# Substitutions in a minibinder against ribosomal protein bS6

Target, the bacterial small ribosomal subunit protein bS6: MNYYEILYVVNPNHGKDKISEIIGEVSSHIESKKHAVVDHNFWEKKALAYPVKKHKYGNYILLNTEFKNSDFVNEFKVFLNLHAEVLKYIIIKLDGKPEAPVVEDATNEVEDKKEEEK

Starting minibinder, 94 residues: GLKELKKLLKEYLKEAKLKFEENEDMIAVLLEFKIKKKRIYAYVIIDKAKEGDGYVVLARLGKRYLAEEPAKDYEEALKKAKELIKEIIEKIKN

Backbone model:
């Protein structure tokens, strides 16, 4: 299995409903090609897209994927490039499946704090 | 660009496995940690505004969003990215 993290940016003029629709469309594309979405989230702490000089921060979306082969990456790039709402993206390959940070994994240590995990 | 960031981060190569990716507008630094046989990722991104001269520096550790900070120019973005990576490494050690 090949694991990727993708950050993509969508038009800042959209609200949460449209962002959820885009997330669904991207997830469905991946899944319809028999690949998997590991995690797919809107970066909600960045809800501000109020540029002063037409400078846009955008709406950031994080996507973690599991692809059965690396050939799909090129097809997925084409999909993102053609998507009307996706402004830009960056893809980085992971060496394996992501896991929770040690601080957040308290099962072995019992009664550990969870405040930093969310 | 990426050369400058790699140079600034050279001292952290002993503490984390770093992967770098860039495109026209974005530089990404992936940090991989193996702690107690777990594979943990952190992610720091410098994102250039399409118009104007500003940047946004983003950081996360696992599923936790750590930062989303504006920067006036690339030099400030690099310094913020380095500081965030230092904070991530310190959090992992604690």
């Amino acid at each position: 299995m090949n694991y990727y993290e993708i950050l993509y940016v969508v038009n800042p003029n959209h609200g949460k409903d449209k962002i959820s629709e885009i997330i669904g469309e991207v997830s469905s594309h991946i899944e319809s090609k028999k690949h998997a979405v590991v995690d797919h989230n809107f970066w909600e702490k960045k809800a501000l897209a109020y540029p002063v000089k037409k400078h846009k921060y955008g709406n950031y979306i994080l996507l973690n994927t599991e692809f059965k082969n690396s050939d799909f990456v090129n097809e997925f790039k084409v999909f993102l490039n053609l998507h009307a709402e996706v402004l830009k993206y960056i893809i980085i390959k992971l060496d394996g499946k992501p896991e929770a940070p040690v601080v957040e994994d308290a099962t072995n240590e019992v009664e550990d704090k969870k405040e930093e995990e969310k | 660009g990426l050369k400058e960031l790699k140079k600034l981060l050279k001292e952290y190569l002993k503490e984390a496995k770093l992967k770098f990716e860039e495109n026209e507008d974005m530089i990404a630094v992936l940090l991989e940690f193996k702690i107690k046989k777990k594979r943990i990722y952190a992610y720091v991104i410098i994102d250039k505004a399409k118009e104007g001269d500003g940047y946004v520096v983003l950081a996360r550790l696992g599923k936790r969003y750590l930062a989303e900070e504006p920067a006036k120019d690339y030099e400030e973005a690099l310094k913020k990215a380095k500081e965030l990576i230092k904070e991530i490494i310190e959090k992992i050690k604690n």

The binder laid its β-sheet across the target's, covering target Leu7, Trp43, Tyr60, Leu62, Ile90 and Ile92. Target Glu5, Lys88 and Asp95 supplied salt bridges, and the loop after the target's last strand offered backbone hydrogen bonds.

All structures and outcomes here were predicted by computer, and none was measured. Each mutant was made from, and compared with, the working design, the best so far.

## F20W + L30M + E68D

This mutant ranked about level with the starting design and was not kept. Binder Met30 covered target Ile92 and Leu94 as leucine had, while Trp20 found no lasting partner. Binder Asp68 formed a salt bridge with target Lys45, but the pose shifted and binder Tyr43 left target Leu62.

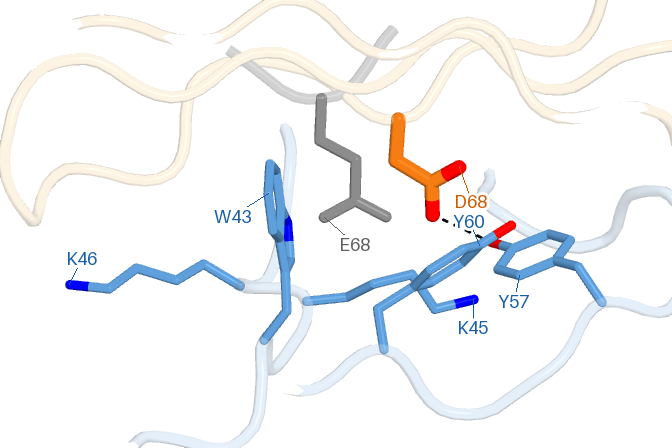
E68D near target Trp43, Lys45 and Tyr60, with the old side chain gray, the new one orange and target residues blue. Each close-up shows one of several predicted models, with close polar atoms joined by dashes; the description keeps to bonds found in a majority of the models.

## M26E + Y41R + I45K

These substitutions ranked lower. Binder Met26 had lain against target Lys88, Tyr89 and Ile90, Tyr41 against target Leu94 and Pro98, and Ile45 against target Leu7. Charging all three probably suited these largely nonpolar surfaces poorly. The binder adopted a different pose, in which its Arg41 paired with target Asp95.

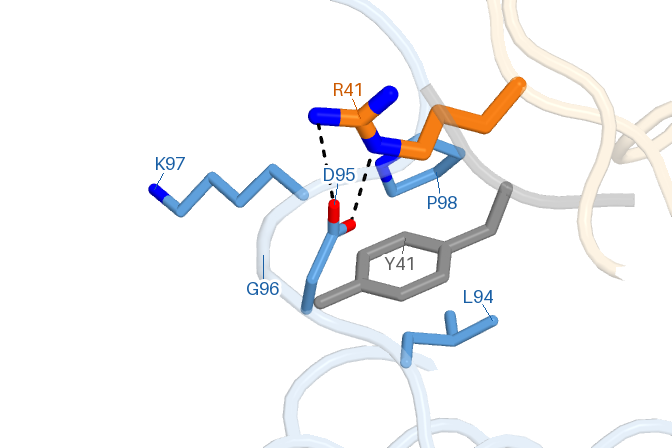
Y41R beside target Leu94, Asp95 and Pro98.

## A49G

The ranking was essentially unchanged. Binder Ala49, in a loop, had only grazed target Lys56, and glycine made no lasting contact, so the methyl group seemed to contribute little.

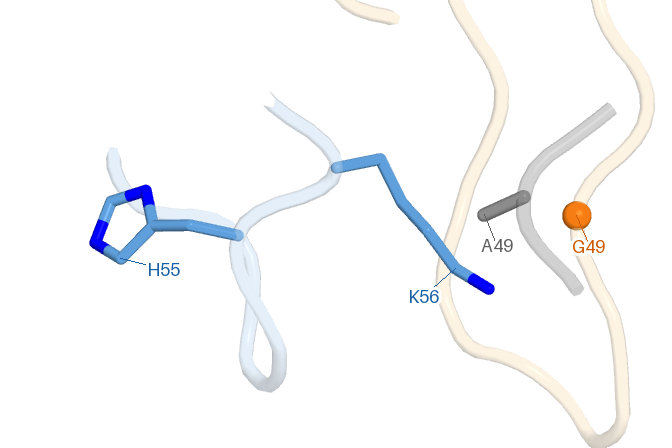
A49G near target His55 and Lys56.

## G62R

G62R ranked higher and became the working design. Binder Gly62 had sat in a loop just brushing target Pro101, and the arginine held no persistent contact in this model. The contacts therefore did not explain the gain.

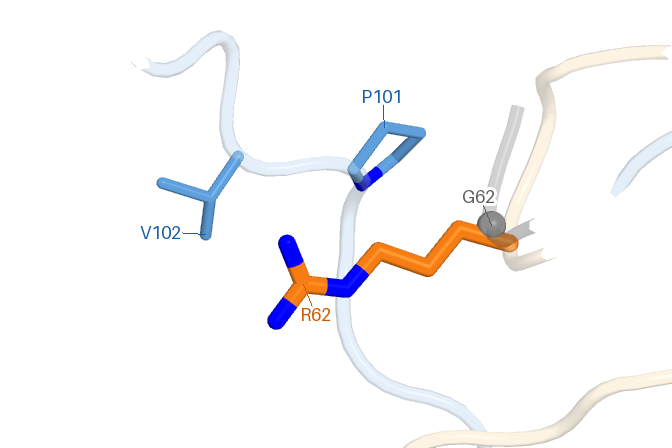
G62R near target Pro101 and Val102.

## D47I + K63M + E68S

This combination ranked lower. On the binder's third strand, Ile47 still touched target Tyr60 but could not reproduce the aspartate's hydrogen bond to it or its salt bridge with target Lys88. Binder Met63 traded a salt bridge with target Asp39 for nonpolar contacts, and Ser68 met target Trp43. The lost polar pairings may have outweighed the added packing.

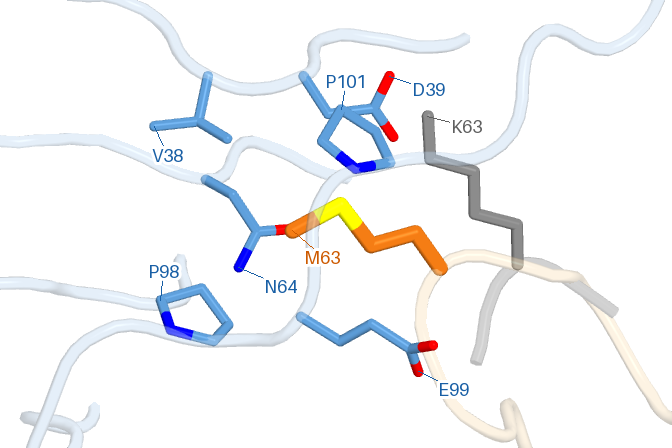
K63M among target Asp39, Asn64, Pro98 and Pro101.

## K38R

K38R left the ranking about where it was. Binder Lys38 had rested against target Glu99, whereas arginine hydrogen-bonded to that residue's backbone and touched target Pro101. Either long, positive side chain appeared acceptable.

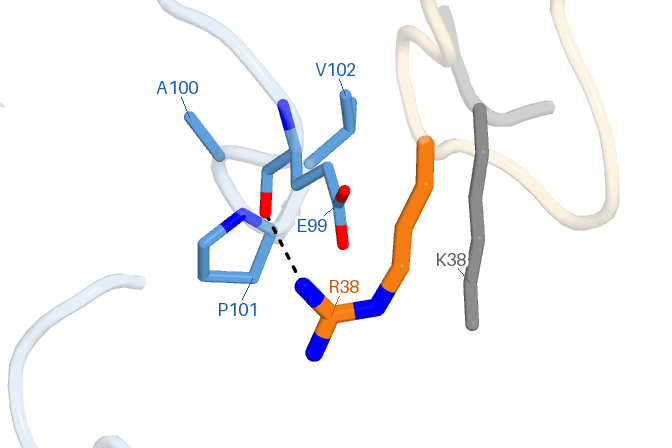
K38R beside target Glu99 and Pro101.

## A28W + D47V + K63V

This mutant ranked far lower, and its placement was too uncertain to read contacts from. Binder Ala28 had sat against target Ile90, where tryptophan may have been too bulky. The valines also removed the charges that had paired with target Lys88 and Asp39, so no single cause could be isolated.

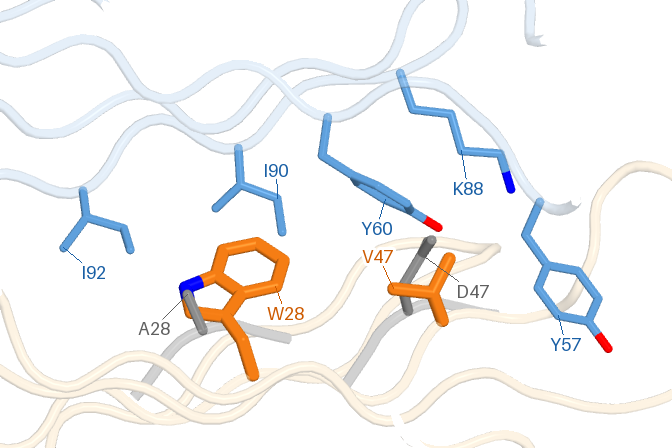
D47V and A28W with target Tyr60, Lys88, Ile90 and Ile92.

## R39Y

Tyrosine at binder position 39 ranked lower. It lay against target Gly96, as arginine had, and also met target Asp95 and made a backbone hydrogen bond with target Glu99. Elsewhere, binder Met26 lost target Tyr89. Losing a positive charge beside an acidic loop may have mattered, though the contacts gave no clear answer.

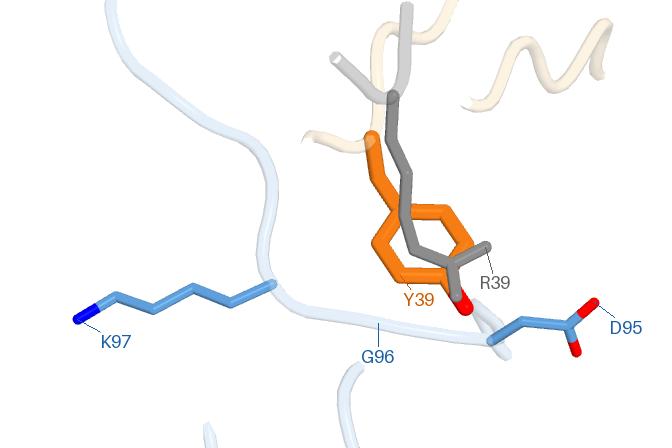
R39Y beside target Asp95, Gly96 and Lys97.

## K17H + N23I + K63N

The ranking fell far lower. Binder His17 made a hydrogen bond to target Asp95 in place of a salt bridge, and Asn63 scarcely reached target Asp39. Binder Ile23 touched target Ile90 but lacked the amide that had bonded to the backbone of target Tyr89. The pose shifted, plausibly because several polar anchors weakened together.

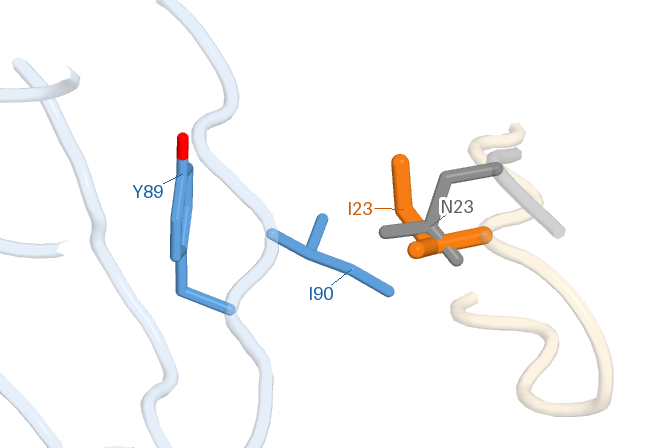
N23I next to target Tyr89 and Ile90.

## L58F

L58F alone ranked far lower. On the binder's fourth strand, Leu58 had fitted against target Trp43 and Tyr60. Phenylalanine kept both and reached target Leu7, but binder Lys19, Met26 and Ala28 lost contact with target Ile92, Leu7 and Ile90, respectively. The larger ring may have propped the sheets apart.

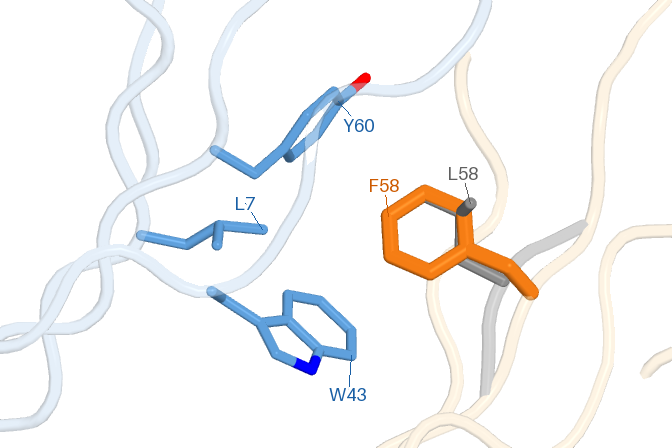
L58F with target Leu7, Trp43 and Tyr60, the old binder superimposed on the new pose.

## Y65I

This substitution made no appreciable difference to the ranking. Isoleucine on the binder's fifth strand leaned on target Trp43 as tyrosine had, suggesting that the contact did not require an aromatic ring.

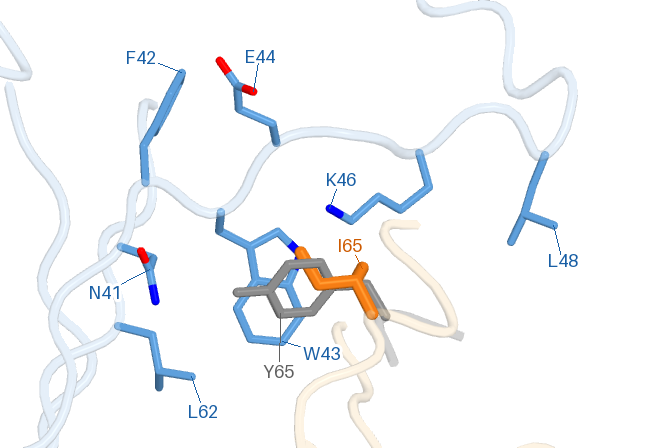
Y65I near target Trp43 and Leu62.

## M26I + K38R + Y65P

The mutant ranked alongside the working design. Binder Ile26 retained methionine's contacts with target Lys88, Tyr89 and Ile90 but not Leu7. Binder Pro65 still met target Trp43, and Arg38 only skimmed the loop around target Glu99. Keeping most of the nonpolar coverage was apparently enough.

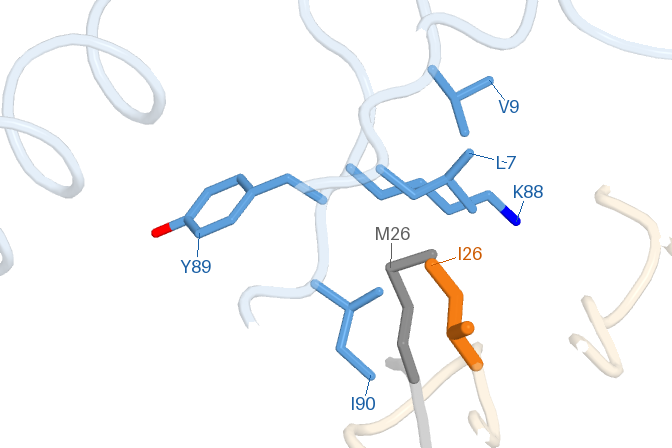
M26I with target Leu7, Lys88, Tyr89 and Ile90.

## A49K

A49K neither raised nor lowered the ranking. Binder Ala49 touched target Tyr57 in the working design, and lysine did the same without adding a salt bridge. Like glycine earlier, it suggested a permissive position.

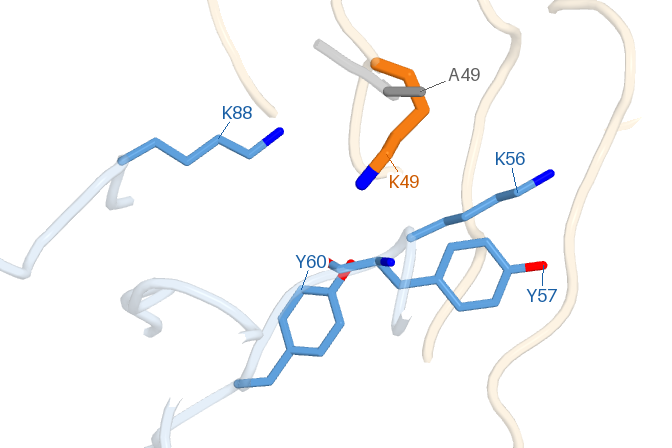
A49K near target Lys56 and Tyr57.

## A59V

Valine at binder position 59 ranked lower. Alanine had only marginally approached target Trp43, and valine had no lasting target contact. The pose nevertheless shifted: binder Lys19 left target Ile92, and binder Tyr41 lost its hydrogen bond to the backbone of target Asp95. The branched side chain may have acted indirectly, by disturbing the binder's own packing.

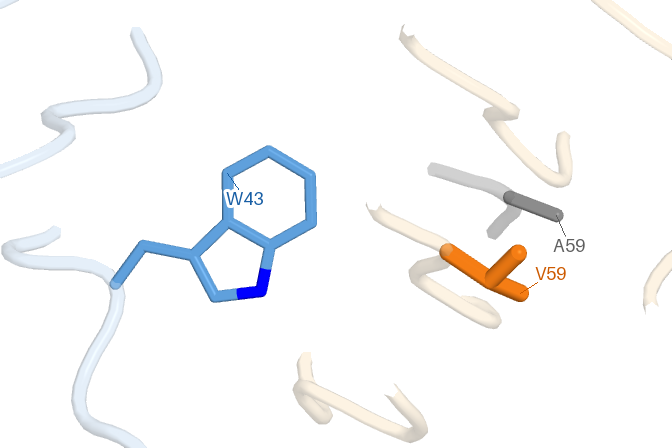
A59V near target Trp43.

## K38R + Y43I + K50L

This mutant ranked higher and became the working design. Binder Lys50 had lacked a stable partner, but leucine nestled among target Pro12, Tyr57, Gly58 and Leu87, with a backbone hydrogen bond to target Lys56. Binder Ile43 kept target Glu5 and Ile92 while giving up Leu62, and Arg38 made only glancing contacts. Binder Asp25 gained a salt bridge with target Lys88, while Lys19 lost one with target Asp95.

Filling a largely nonpolar patch offered a plausible explanation, especially as K38R alone had been neutral. However, K50L and Y43I were never tested separately.

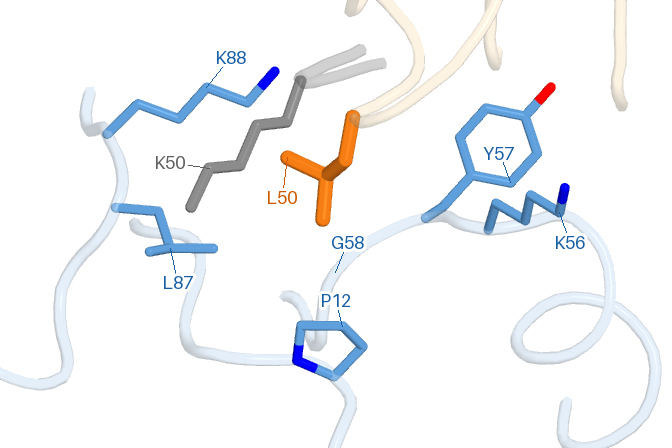
K50L among target Pro12, Lys56, Tyr57, Gly58 and Leu87.

## E22V + A28L + P70M

The ranking held about steady, and these substitutions were not kept. Binder Leu28 spanned target Ile90 and Ile92, Met70 settled against target Tyr57, and Val22 stayed as peripheral as glutamate had been. Binder Asp25 lost its salt bridge with target Lys88 as Lys19 regained one with target Asp95, so gains and losses may have cancelled.

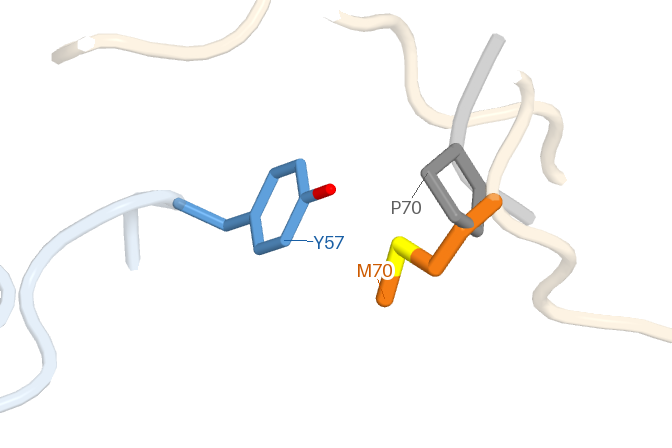
P70M beside target Tyr57.

## What the target wants from a binder

The best design overall carried K38R + Y43I + K50L + G62R: GLKELKKLLKEYLKEAKLKFEENEDMIAVLLEFKIKKRRIYAIVIIDKALEGDGYVVLARLRKRYLAEEPAKDYEEALKKAKELIKEIIEKIKN

It ranked far higher than the start, with a confidently predicted interface. In this model, binder Arg62 formed a salt bridge with target Glu99, a pairing not seen when it was introduced.

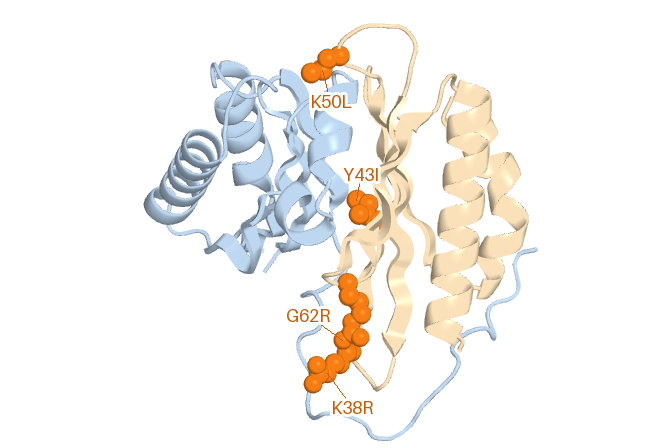
The final complex, with the target pale blue, the binder pale orange and side chains that differ from the start as orange spheres.

The predictions favor moderately sized nonpolar side chains across the target's sheet. Binder positions 26, 28, 30, 43 and 45 covered target Leu7, Ile90, Ile92 and Leu94, while binder Leu58 met target Trp43 and Tyr60. They also favor the combination that placed binder Leu50 by target Pro12, Tyr57 and Leu87.

Around this core, the predictions favor keeping the polar partners: binder Asp47 for target Tyr60 and Lys88, Lys17 for target Asp95, and Asn23 and Tyr41 for the target's backbone. Evidence for these came from combined substitutions. Arginine was preferred over tyrosine at binder position 39 and over glycine at 62, while positions 38, 49 and 65 tolerated the alternatives tried.

The predictions argue against phenylalanine at binder position 58, valine at 59, charging the nonpolar face, and removing several polar anchors at once. An added contact was no guarantee of a higher rank, particularly when others were lost across the interface.